# Side-chain changes in a minibinder against a Paenibacillus DinB-like domain-containing protein

Target sequence: MLQRPQANEFDSYFTKYVYNVGDKNINQFLRDQEQNIVHLYNTLSEKEAEHRYAPGKWSAKETLGHINDSERIMSYWLLSVARGDQTDLPGYDQETYVNHGDFNKSEVAALIADFQRARQSTLSLLDSISPAAWVRTGVVVHKRVTARTILYIIAGHTEHHMNIIKHYGNRLT

Starting binder sequence: RPLSPEEREVRRKLRELERKYPAHEGPPDPFKGNDTYSSPDYDDPVPEEVAKEYSRLLHRLYELEQQ

Computed backbone of the complex, before any changes:
């Protein structure tokens, strides 16, 4: 039952992330997204990838580090809800994580490789989730959501950040 | 497919909000459970009521598209 979630499966809080995936097959979307990230980041020099285009904004390296952190955390959300856990699952302070991750000190290639490993772990998790489990409802950050919606949030959140990099990355050149 | 009158109105309202608040670039932070923007992803915060209305309209649009 890995299909686009119905509107009643998630709080409106998450709707923009679901929209970022659109009608595309989610498995193909995730594979294409991985390749699009690899392509995008390979166009950046180390200096370009470390540049912050305005005060208080993340560099491309920091953004990819954030994507990697968030995929691991949201994969925990997905695992828990798919396994029937009814705990209200916590969020996290993404700014603190980026500040302490020191992602500008990592090479672009290392951040890409880490993203690919995180995405492969996510894809492996999908193989362990039964058809019935995809429509199980849990709670994350006080909001009701199904397991398959969390997968769409993973994809849509990553797509959101790719769109930001594309739009504000043009200011680097 | 042709858009219903309600769908046209929801789309119009969304475009109006996007025009009035052009610094609004994306959804609420998925990790904090609130509707306010305070992350480095955004140029300026939007008022909380704007963020809530945008989310409501977008969710209603999603419902209409599935009918």
């Amino acid at each position: 039952m890995l299909q686009r979630p119905q509107a009643n499966e998630f709080d409106s809080y998450f709707t923009k992330y679901v929209y970022n995936v659109g009608d595309k097959n989610i498995n193909q979307f995730l594979r294409d997204q991985e390749q699009n990230i690899v392509h995008l980041y390979n166009t950046l020099s180390e200096k370009e990838a470390e540049h912050r285009y305005a005060p208080g904004k993340w560099s491309a390296k920091e953004t990819l580090g954030h994507i990697n952190d968030s995929e691991r955390i949201m994969s925990y959300w997905l695992l828990s809800v798919a396994r029937g856990d009814q705990t209200d699952l916590p969020g996290y302070d993404q700014e603190t994580y980026v500040n302490h991750g020191d992602f500008n000190k990592s090479e672009v290639a290392a951040l890409i490789a880490d993203f690919q490993r995180a995405r492969q772990s996510t894809l492996s998790l999908l193989d362990s989730i039964s058809p019935a489990a995809w429509v199980r409802t849990g709670v994350v950050v006080h909001k009701r959501v199904t397991a398959r919606t969390i997968l769409y949030i993973i994809a849509g959140h990553t797509e959101h950040h790719m769109n930001i990099i594309k739009h504000y990355g043009n200011r680097l050149t | 497919r042709p858009l219903s009158p309600e769908e046209r109105e929801v789309r119009r309202k969304l475009r109006e909000l996007e025009r009035k608040y052009p610094a609004h670039e994306g959804p609420p932070d998925p990790f904090k459970g609130n509707d306010t923007y305070s992350s480095p992803d955004y140029d300026d915060p939007v008022p909380e009521e704007v963020a809530k209305e945008y989310s409501r309209l977008l969710h209603r649009l999603y419902e209409l598209e599935q009918q």

The 67-residue binder met the target through a long loop and its second helix. The loop lay across target Y13 and Y17, set its F31 among target H66, S70, M74, W77, Y92 and H157, and continued toward target K57, W58 and H160. The helix covered the target's N-terminal stretch from R4 to Y19.

All structures and binding effects described here were computed, not measured. Each mutant was made from, and compared with, the running best. Residues belong to the binder unless marked as the target's.

## P27E, N34S, D35Q and E65F

P27 had rested on target K16, Y17 and H160, N34 and D35 had bordered target Y13, and E65 had hydrogen-bonded to target Y19. Computed binding fell sharply, and no reliable pose emerged. Losing the rigid proline or the helix's hydrogen bond may have contributed.

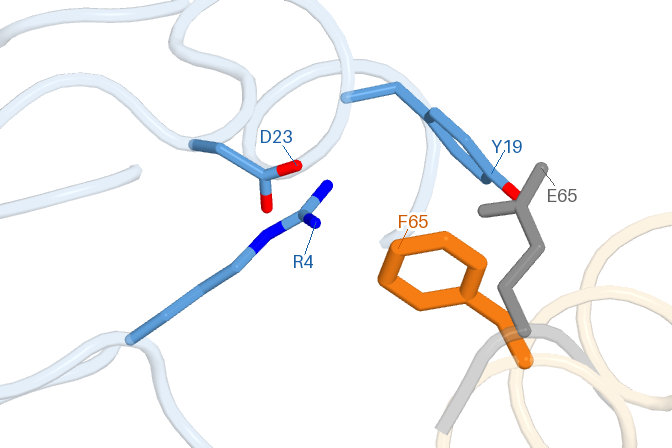
E65F laid onto the earlier pose near target R4, Y19 and D23, with the old side chain gray, the new one orange and target residues blue. Dashes in these pictures mark polar contacts in a single prediction; some don't hold up in repeat predictions, and the text doesn't count them.

## D35F and D41Y

D35 had only grazed target Y13, while D41 lay against target I164. The mutant outperformed the start in silico and became the running best. F35 packed on target Y13, and Y41 reached target W58, H161 and I164, hydrogen-bonding to target Y53, T63 and H161. The added aromatic packing probably outweighed a lost backbone bond between F31 and target Y92, although neither change was tested alone.

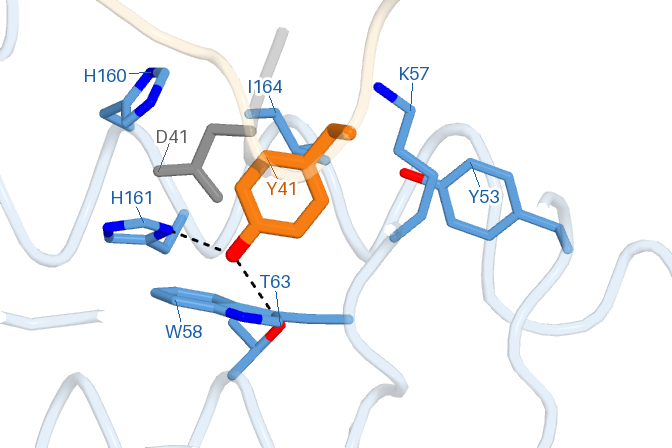
D41Y with target Y53, W58, T63, H161 and I164.

## P27K, Y37F, Y41M and E65K

P27 and E65 had held their starting contacts, Y41 had lain against target W58, H161 and I164, and Y37 had no stable partner. Predicted binding was far weaker. No dependable pose was found, so the cause was unclear, though P27 and E65 had again been replaced together.

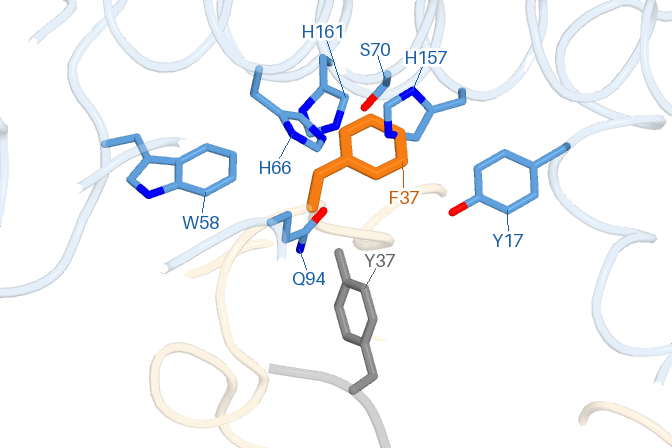
Y37F laid onto the earlier pose near target Y17, W58, H66 and H157.

## L58I

L58, in the second helix, had packed against target T15, K16 and Y19. The mutant underperformed in silico. Isoleucine kept target T15 and Y19 but lost target K16. Branching close to the backbone may have suited both this surface and the helix less well.

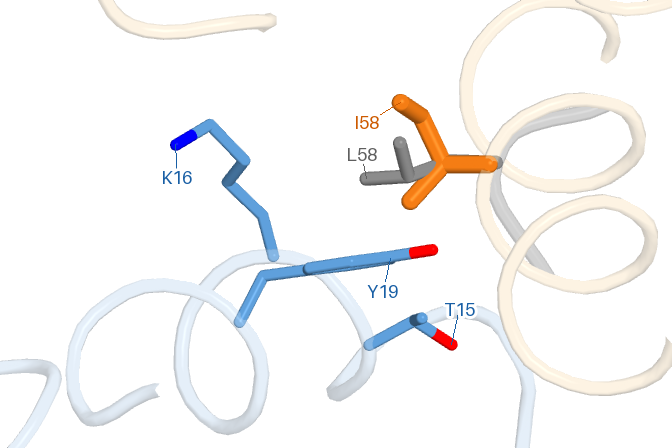
L58I with target T15, K16 and Y19.

## F31V, F35V, Y41F and L58Y

F31 had occupied the pocket around target M74 and W77. F35 had touched target Y13, Y41 target W58 and H161, and L58 target T15, K16 and Y19. Computed binding went down. In a different pose, neither valine held a contact, F41 moved to target Y13, F14 and Y17, and Y58 kept leucine's partners. Shrinking the two phenylalanines plausibly unmoored the loop.

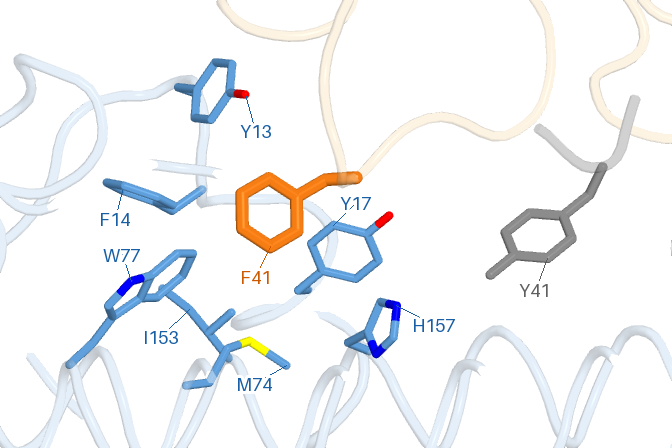
Y41F near target Y13, F14 and Y17, with the old binder laid onto the new pose.

## A23G, S39I, P40Q and Y41D

A23 had no steady contact, and S39 had brushed target K57. P40 and Y41 had packed on target W58, with Y41 also bonding to target Y53, T63 and H161. Predicted to bind more tightly, this mutant became the running best.

G23 stayed off the interface, and the I39 backbone bonded to target K57. Q40 hydrogen-bonded to target E95 and the backbone of target G56 and W58, while the restored D41 bonded to target H160. S38 and D43 gained bonds to target Q94 and Y168, respectively. This polar network apparently more than replaced the tyrosine's contacts, but no single change could be credited.

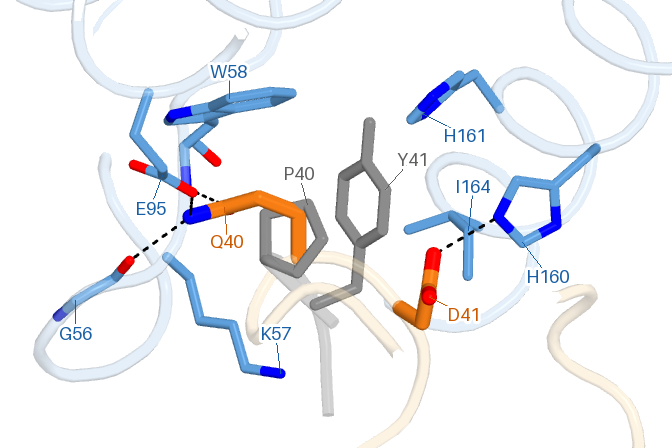
P40Q and Y41D with target G56, K57, W58, E95 and H160.

## I39W, D43N, R56N and L58A

I39 had bonded to target K57 through its backbone, and D43 had formed salt bridges with target K57 and R171. R56 had skimmed target S12, and L58 had covered target T15, K16 and Y19. Computed binding hardly moved, and the running best stood. W39 added contacts with target P55 and G56, N43 hydrogen-bonded to target K57 and N56 to target S12, and A58 retained only target K16. Gains may have offset the lost charge pairing and packing.

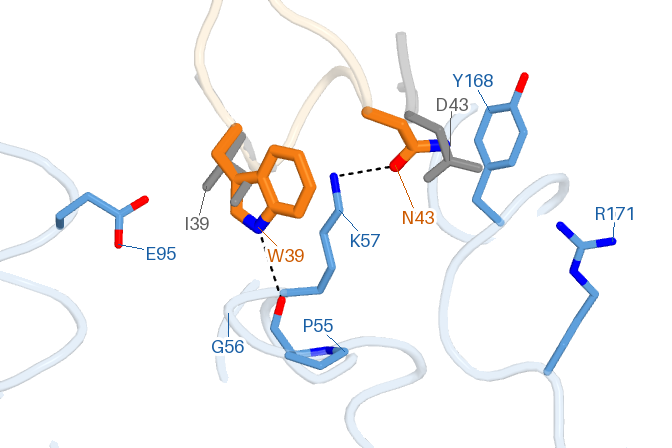
D43N and I39W with target P55, G56, K57 and R171.

## Q66N

Near the binder's C-terminus, Q66 had touched target Q6 and bonded to the backbone of target P5 and A7. The mutant performed about equally in silico and was not adopted. The shorter amide bonded to target R4 instead, suggesting interchangeable polar partners at this edge.

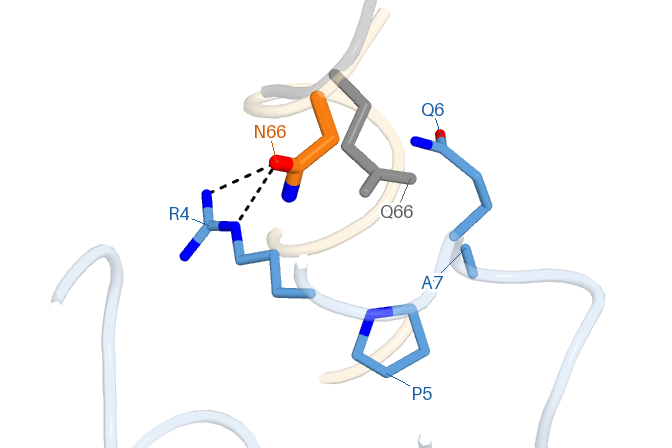
Q66N with target R4, P5, Q6 and A7.

## F31L, S55N, R56Q and Y62D

F31 had sat against target M74 and W77, S55 and R56 had bordered target S12, and Y62 had spanned target R4, F10, V18, Y19 and their neighbours. The mutant was predicted to bind much more weakly and had no trustworthy pose. Removing a large ring from both loop and helix probably weakened both anchors, especially with a charge placed against a largely nonpolar patch.

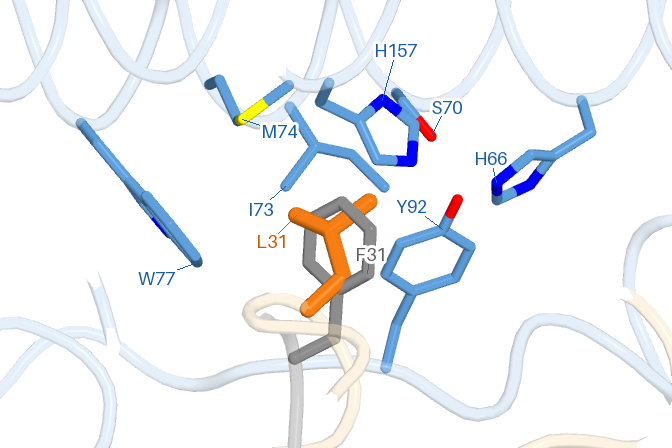
F31L with target M74, W77, Y92 and H157.

## E25I

E25, early in the loop, had made only glancing contact with target K16. Computed binding went up, and I25 was carried forward. The isoleucine had no stable target partner, and D43 lost its bond to target Y168, so the contacts did not explain the gain.

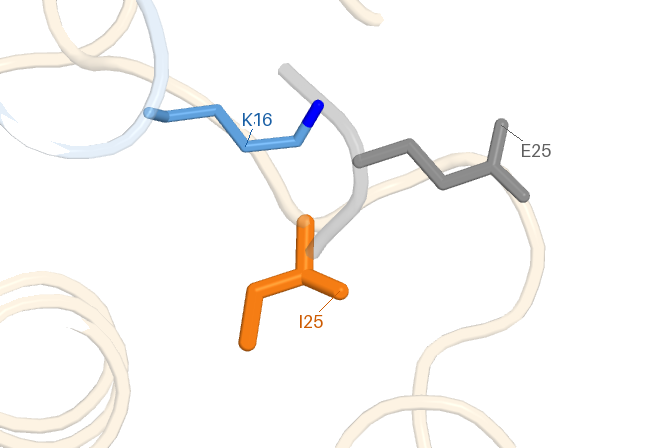
E25I beside target K16.

## F31Y, G33K, Q40Y and D43G

F31 had filled its pocket, and the G33 backbone had bonded to target Y13 and K143. Q40 had engaged target G56, W58 and E95, and D43 target Y53 and K57. The mutant underperformed by a wide margin in silico. Y31 hydrogen-bonded to target H66 and H157 but left target M74, while K33, Y40 and G43 scarcely reached the target. K32, S38 and I39 also lost bonds, suggesting that disruption along the loop outweighed the new contacts.

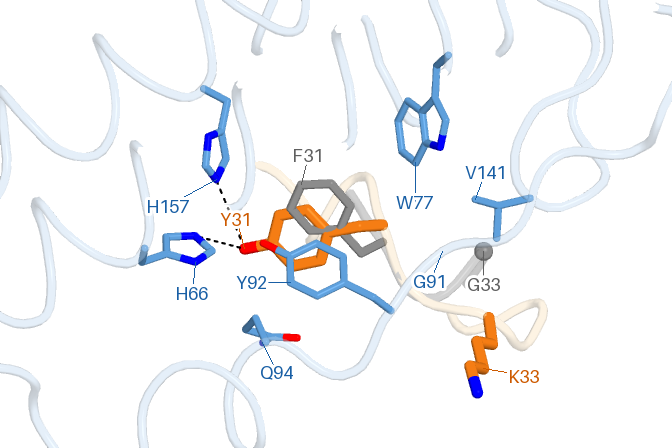
F31Y and G33K with target H66, W77, Y92, V141 and H157.

## D29N, F35Q, I39S and Q40P

D29 and F35 had contacted target Y13, I39 had bonded to target K57, and Q40 had engaged target G56, W58 and E95. Predicted binding weakened. N29 added a bond to target Q94, but Q35 left target Y13, S39 barely reached the target, and P40 made only a backbone bond to target K57. Lost ring packing and glutamine bonds were plausible causes.

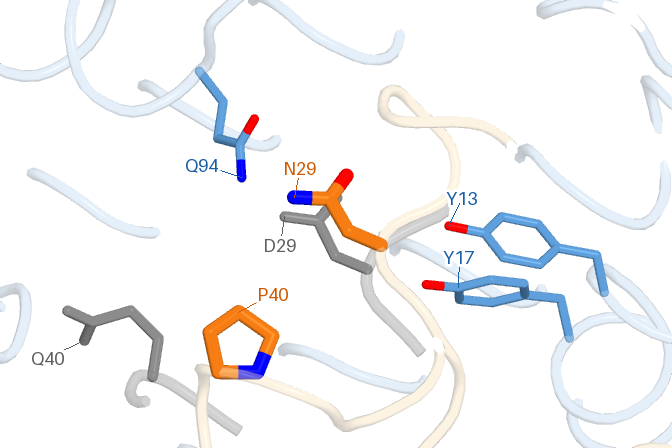
Q40P and D29N, with the old binder laid onto the new pose and target Y13, Y17 and Q94 drawn.

## N34T, I39A, Q40P and D41Y

N34 had grazed target Y13, I39 and Q40 had bonded to the target's G56–W58 loop, and D41 to target H160. Computed binding declined. T34 and A39 behaved like their predecessors, but P40 merely packed on target W58. Y41 lay on target H160, H161 and I164 without its earlier hydrogen bonds. Packing alone seemed a poor substitute for the polar network.

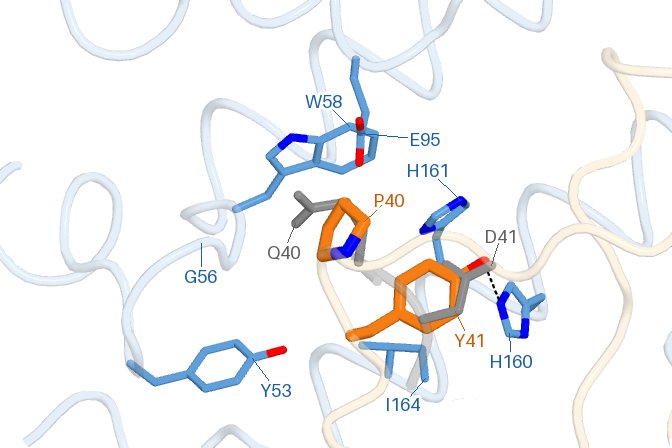
D41Y and Q40P with target G56, W58, E95, H160 and H161.

## F35R and Y54L

F35 had packed on target Y13, and Y54, in the second helix, had lightly touched target K16. A large drop in computed binding followed. R35 still lay on target Y13 and added a bond to target S12, while L54 had no steady partner. The contacts explained little; arginine may have replaced the ring poorly, or Y54 may have supported the binder's own fold.

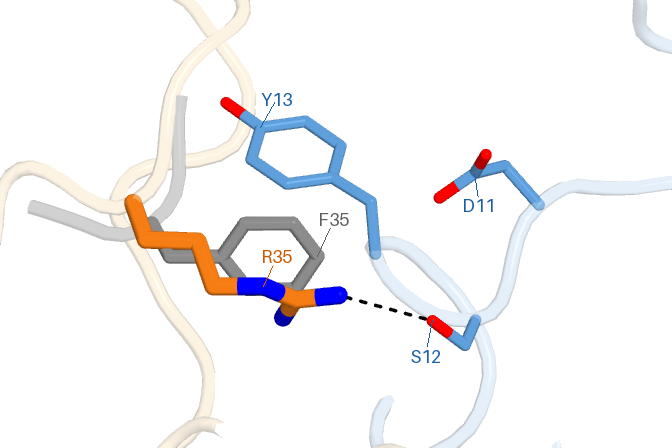
F35R with target D11, S12 and Y13.

## P28R and E63L

P28 had packed on target Y13 and bonded through its backbone to target Y17, while E63 had touched target A7. In silico, the mutant underperformed badly. L63 kept its contact, but R28 only brushed target Y17 and H160, and P27, F31 and S38 each lost a partner. The proline had probably helped hold the loop in shape.

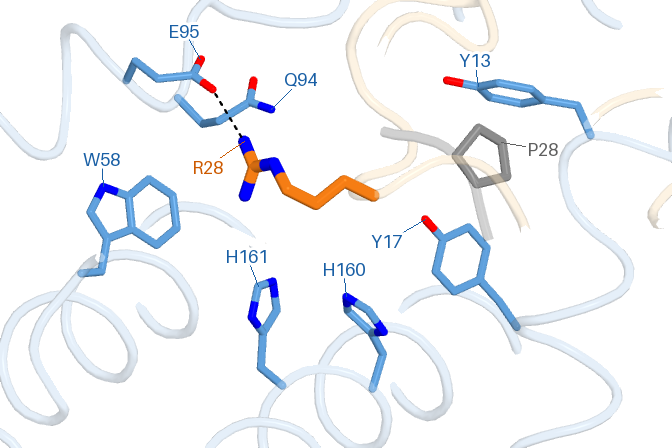
P28R with target Y13, Y17 and H160.

## F31Y

F31 had packed against target S70, M74, W77, G91, Y92 and H157. With this change alone, predicted binding became far weaker. The pose shifted, Y31 had no steady contact, and P27 left target K16, Y17 and H160. The pocket apparently accommodated the hydroxyl poorly: the earlier Y31 mutant had found hydrogen bonds there, but the loop had lost contacts in that case too.

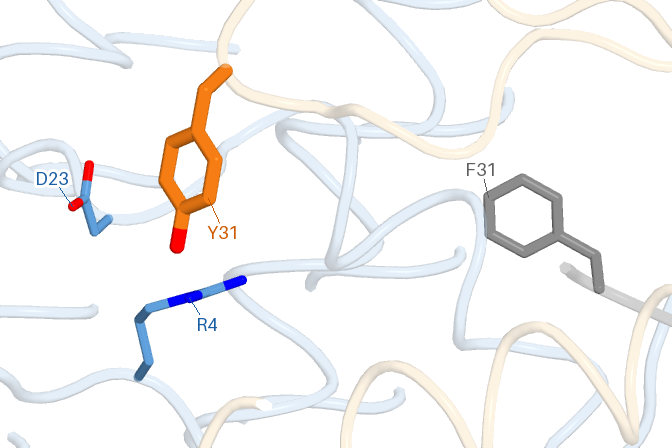
F31Y near target R4 and D23, with the old binder laid onto the new pose.

## Q40N

Q40 had packed on target K57, W58 and E95, bonding to target E95 and the backbone of target G56 and W58. Computed binding was essentially unchanged, so Q40 stayed. N40 still packed on and bonded to target W58, suggesting that a shorter amide sufficed and the bond to target E95 was dispensable.

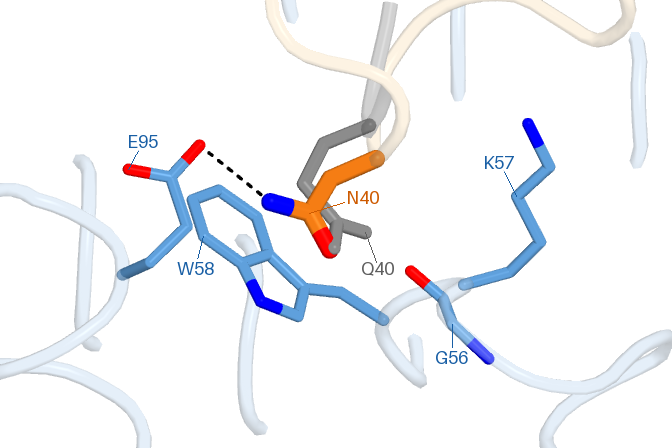
Q40N with target G56, K57, W58 and E95.

## D41S and H59L

D41 had bonded to target H160. H59 had nestled among target A7, F10, S12 and T15, hydrogen-bonding to target T15 and the backbone of target A7. The mutant was predicted to bind far more weakly. S41 kept the bond to target H160, although D43 lost its salt bridge to target K57. L59 preserved the packing but neither hydrogen bond, a likely but unisolated cause.

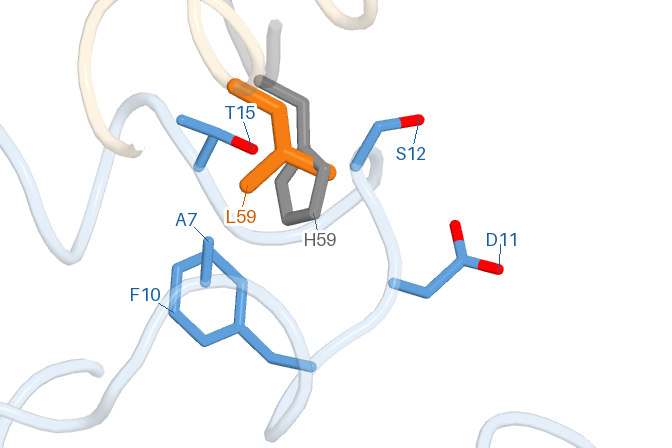
H59L with target A7, F10, S12 and T15.

## The final design and what the predictions favor

The E25I mutant was the overall best. It differed from the start by A23G, E25I, D35F, S39I and P40Q, had a confidently modelled interface, and far outperformed the start in silico.

Final binder sequence: RPLSPEEREVRRKLRELERKYPGHIGPPDPFKGNFTYSIQDYDDPVPEEVAKEYSRLLHRLYELEQQ

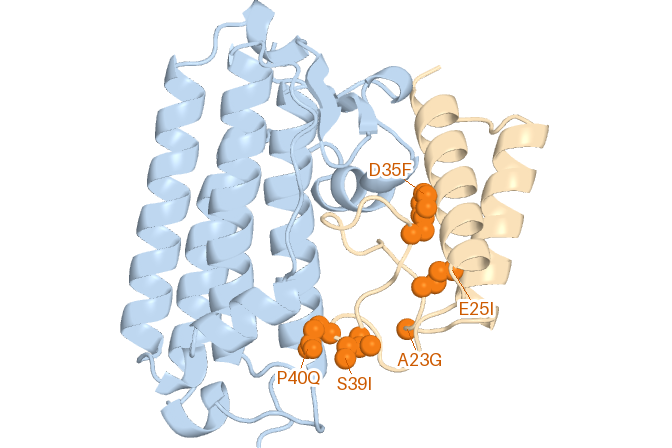
The final complex, with the target pale blue, the binder pale orange and side chains that differ from the start as orange spheres.

In the loop, the predictions favored phenylalanine at 31 for the target's M74 and W77 pocket, prolines at 27 and 28 over target Y13 and Y17, and phenylalanine at 35 against target Y13. Further along, they favored an amide at 40 beside target W58, paired with aspartate at 41 for target H160. Isoleucine was preferred to glutamate at 25, for reasons the interface did not reveal.

On the helix, they favored leucine at 58, a hydrogen-bonding histidine at 59 and tyrosine at 62 against the target's N-terminal stretch, with E65 bonding to target Y19. Either amide served at 66.

The clearest changes to avoid, each tested alone, were tyrosine at 31 and isoleucine at 58. Mutants that replaced the prolines at 27 or 28, F35, H59, Y62 or E65 also lost computed binding, but that evidence came only from combined changes.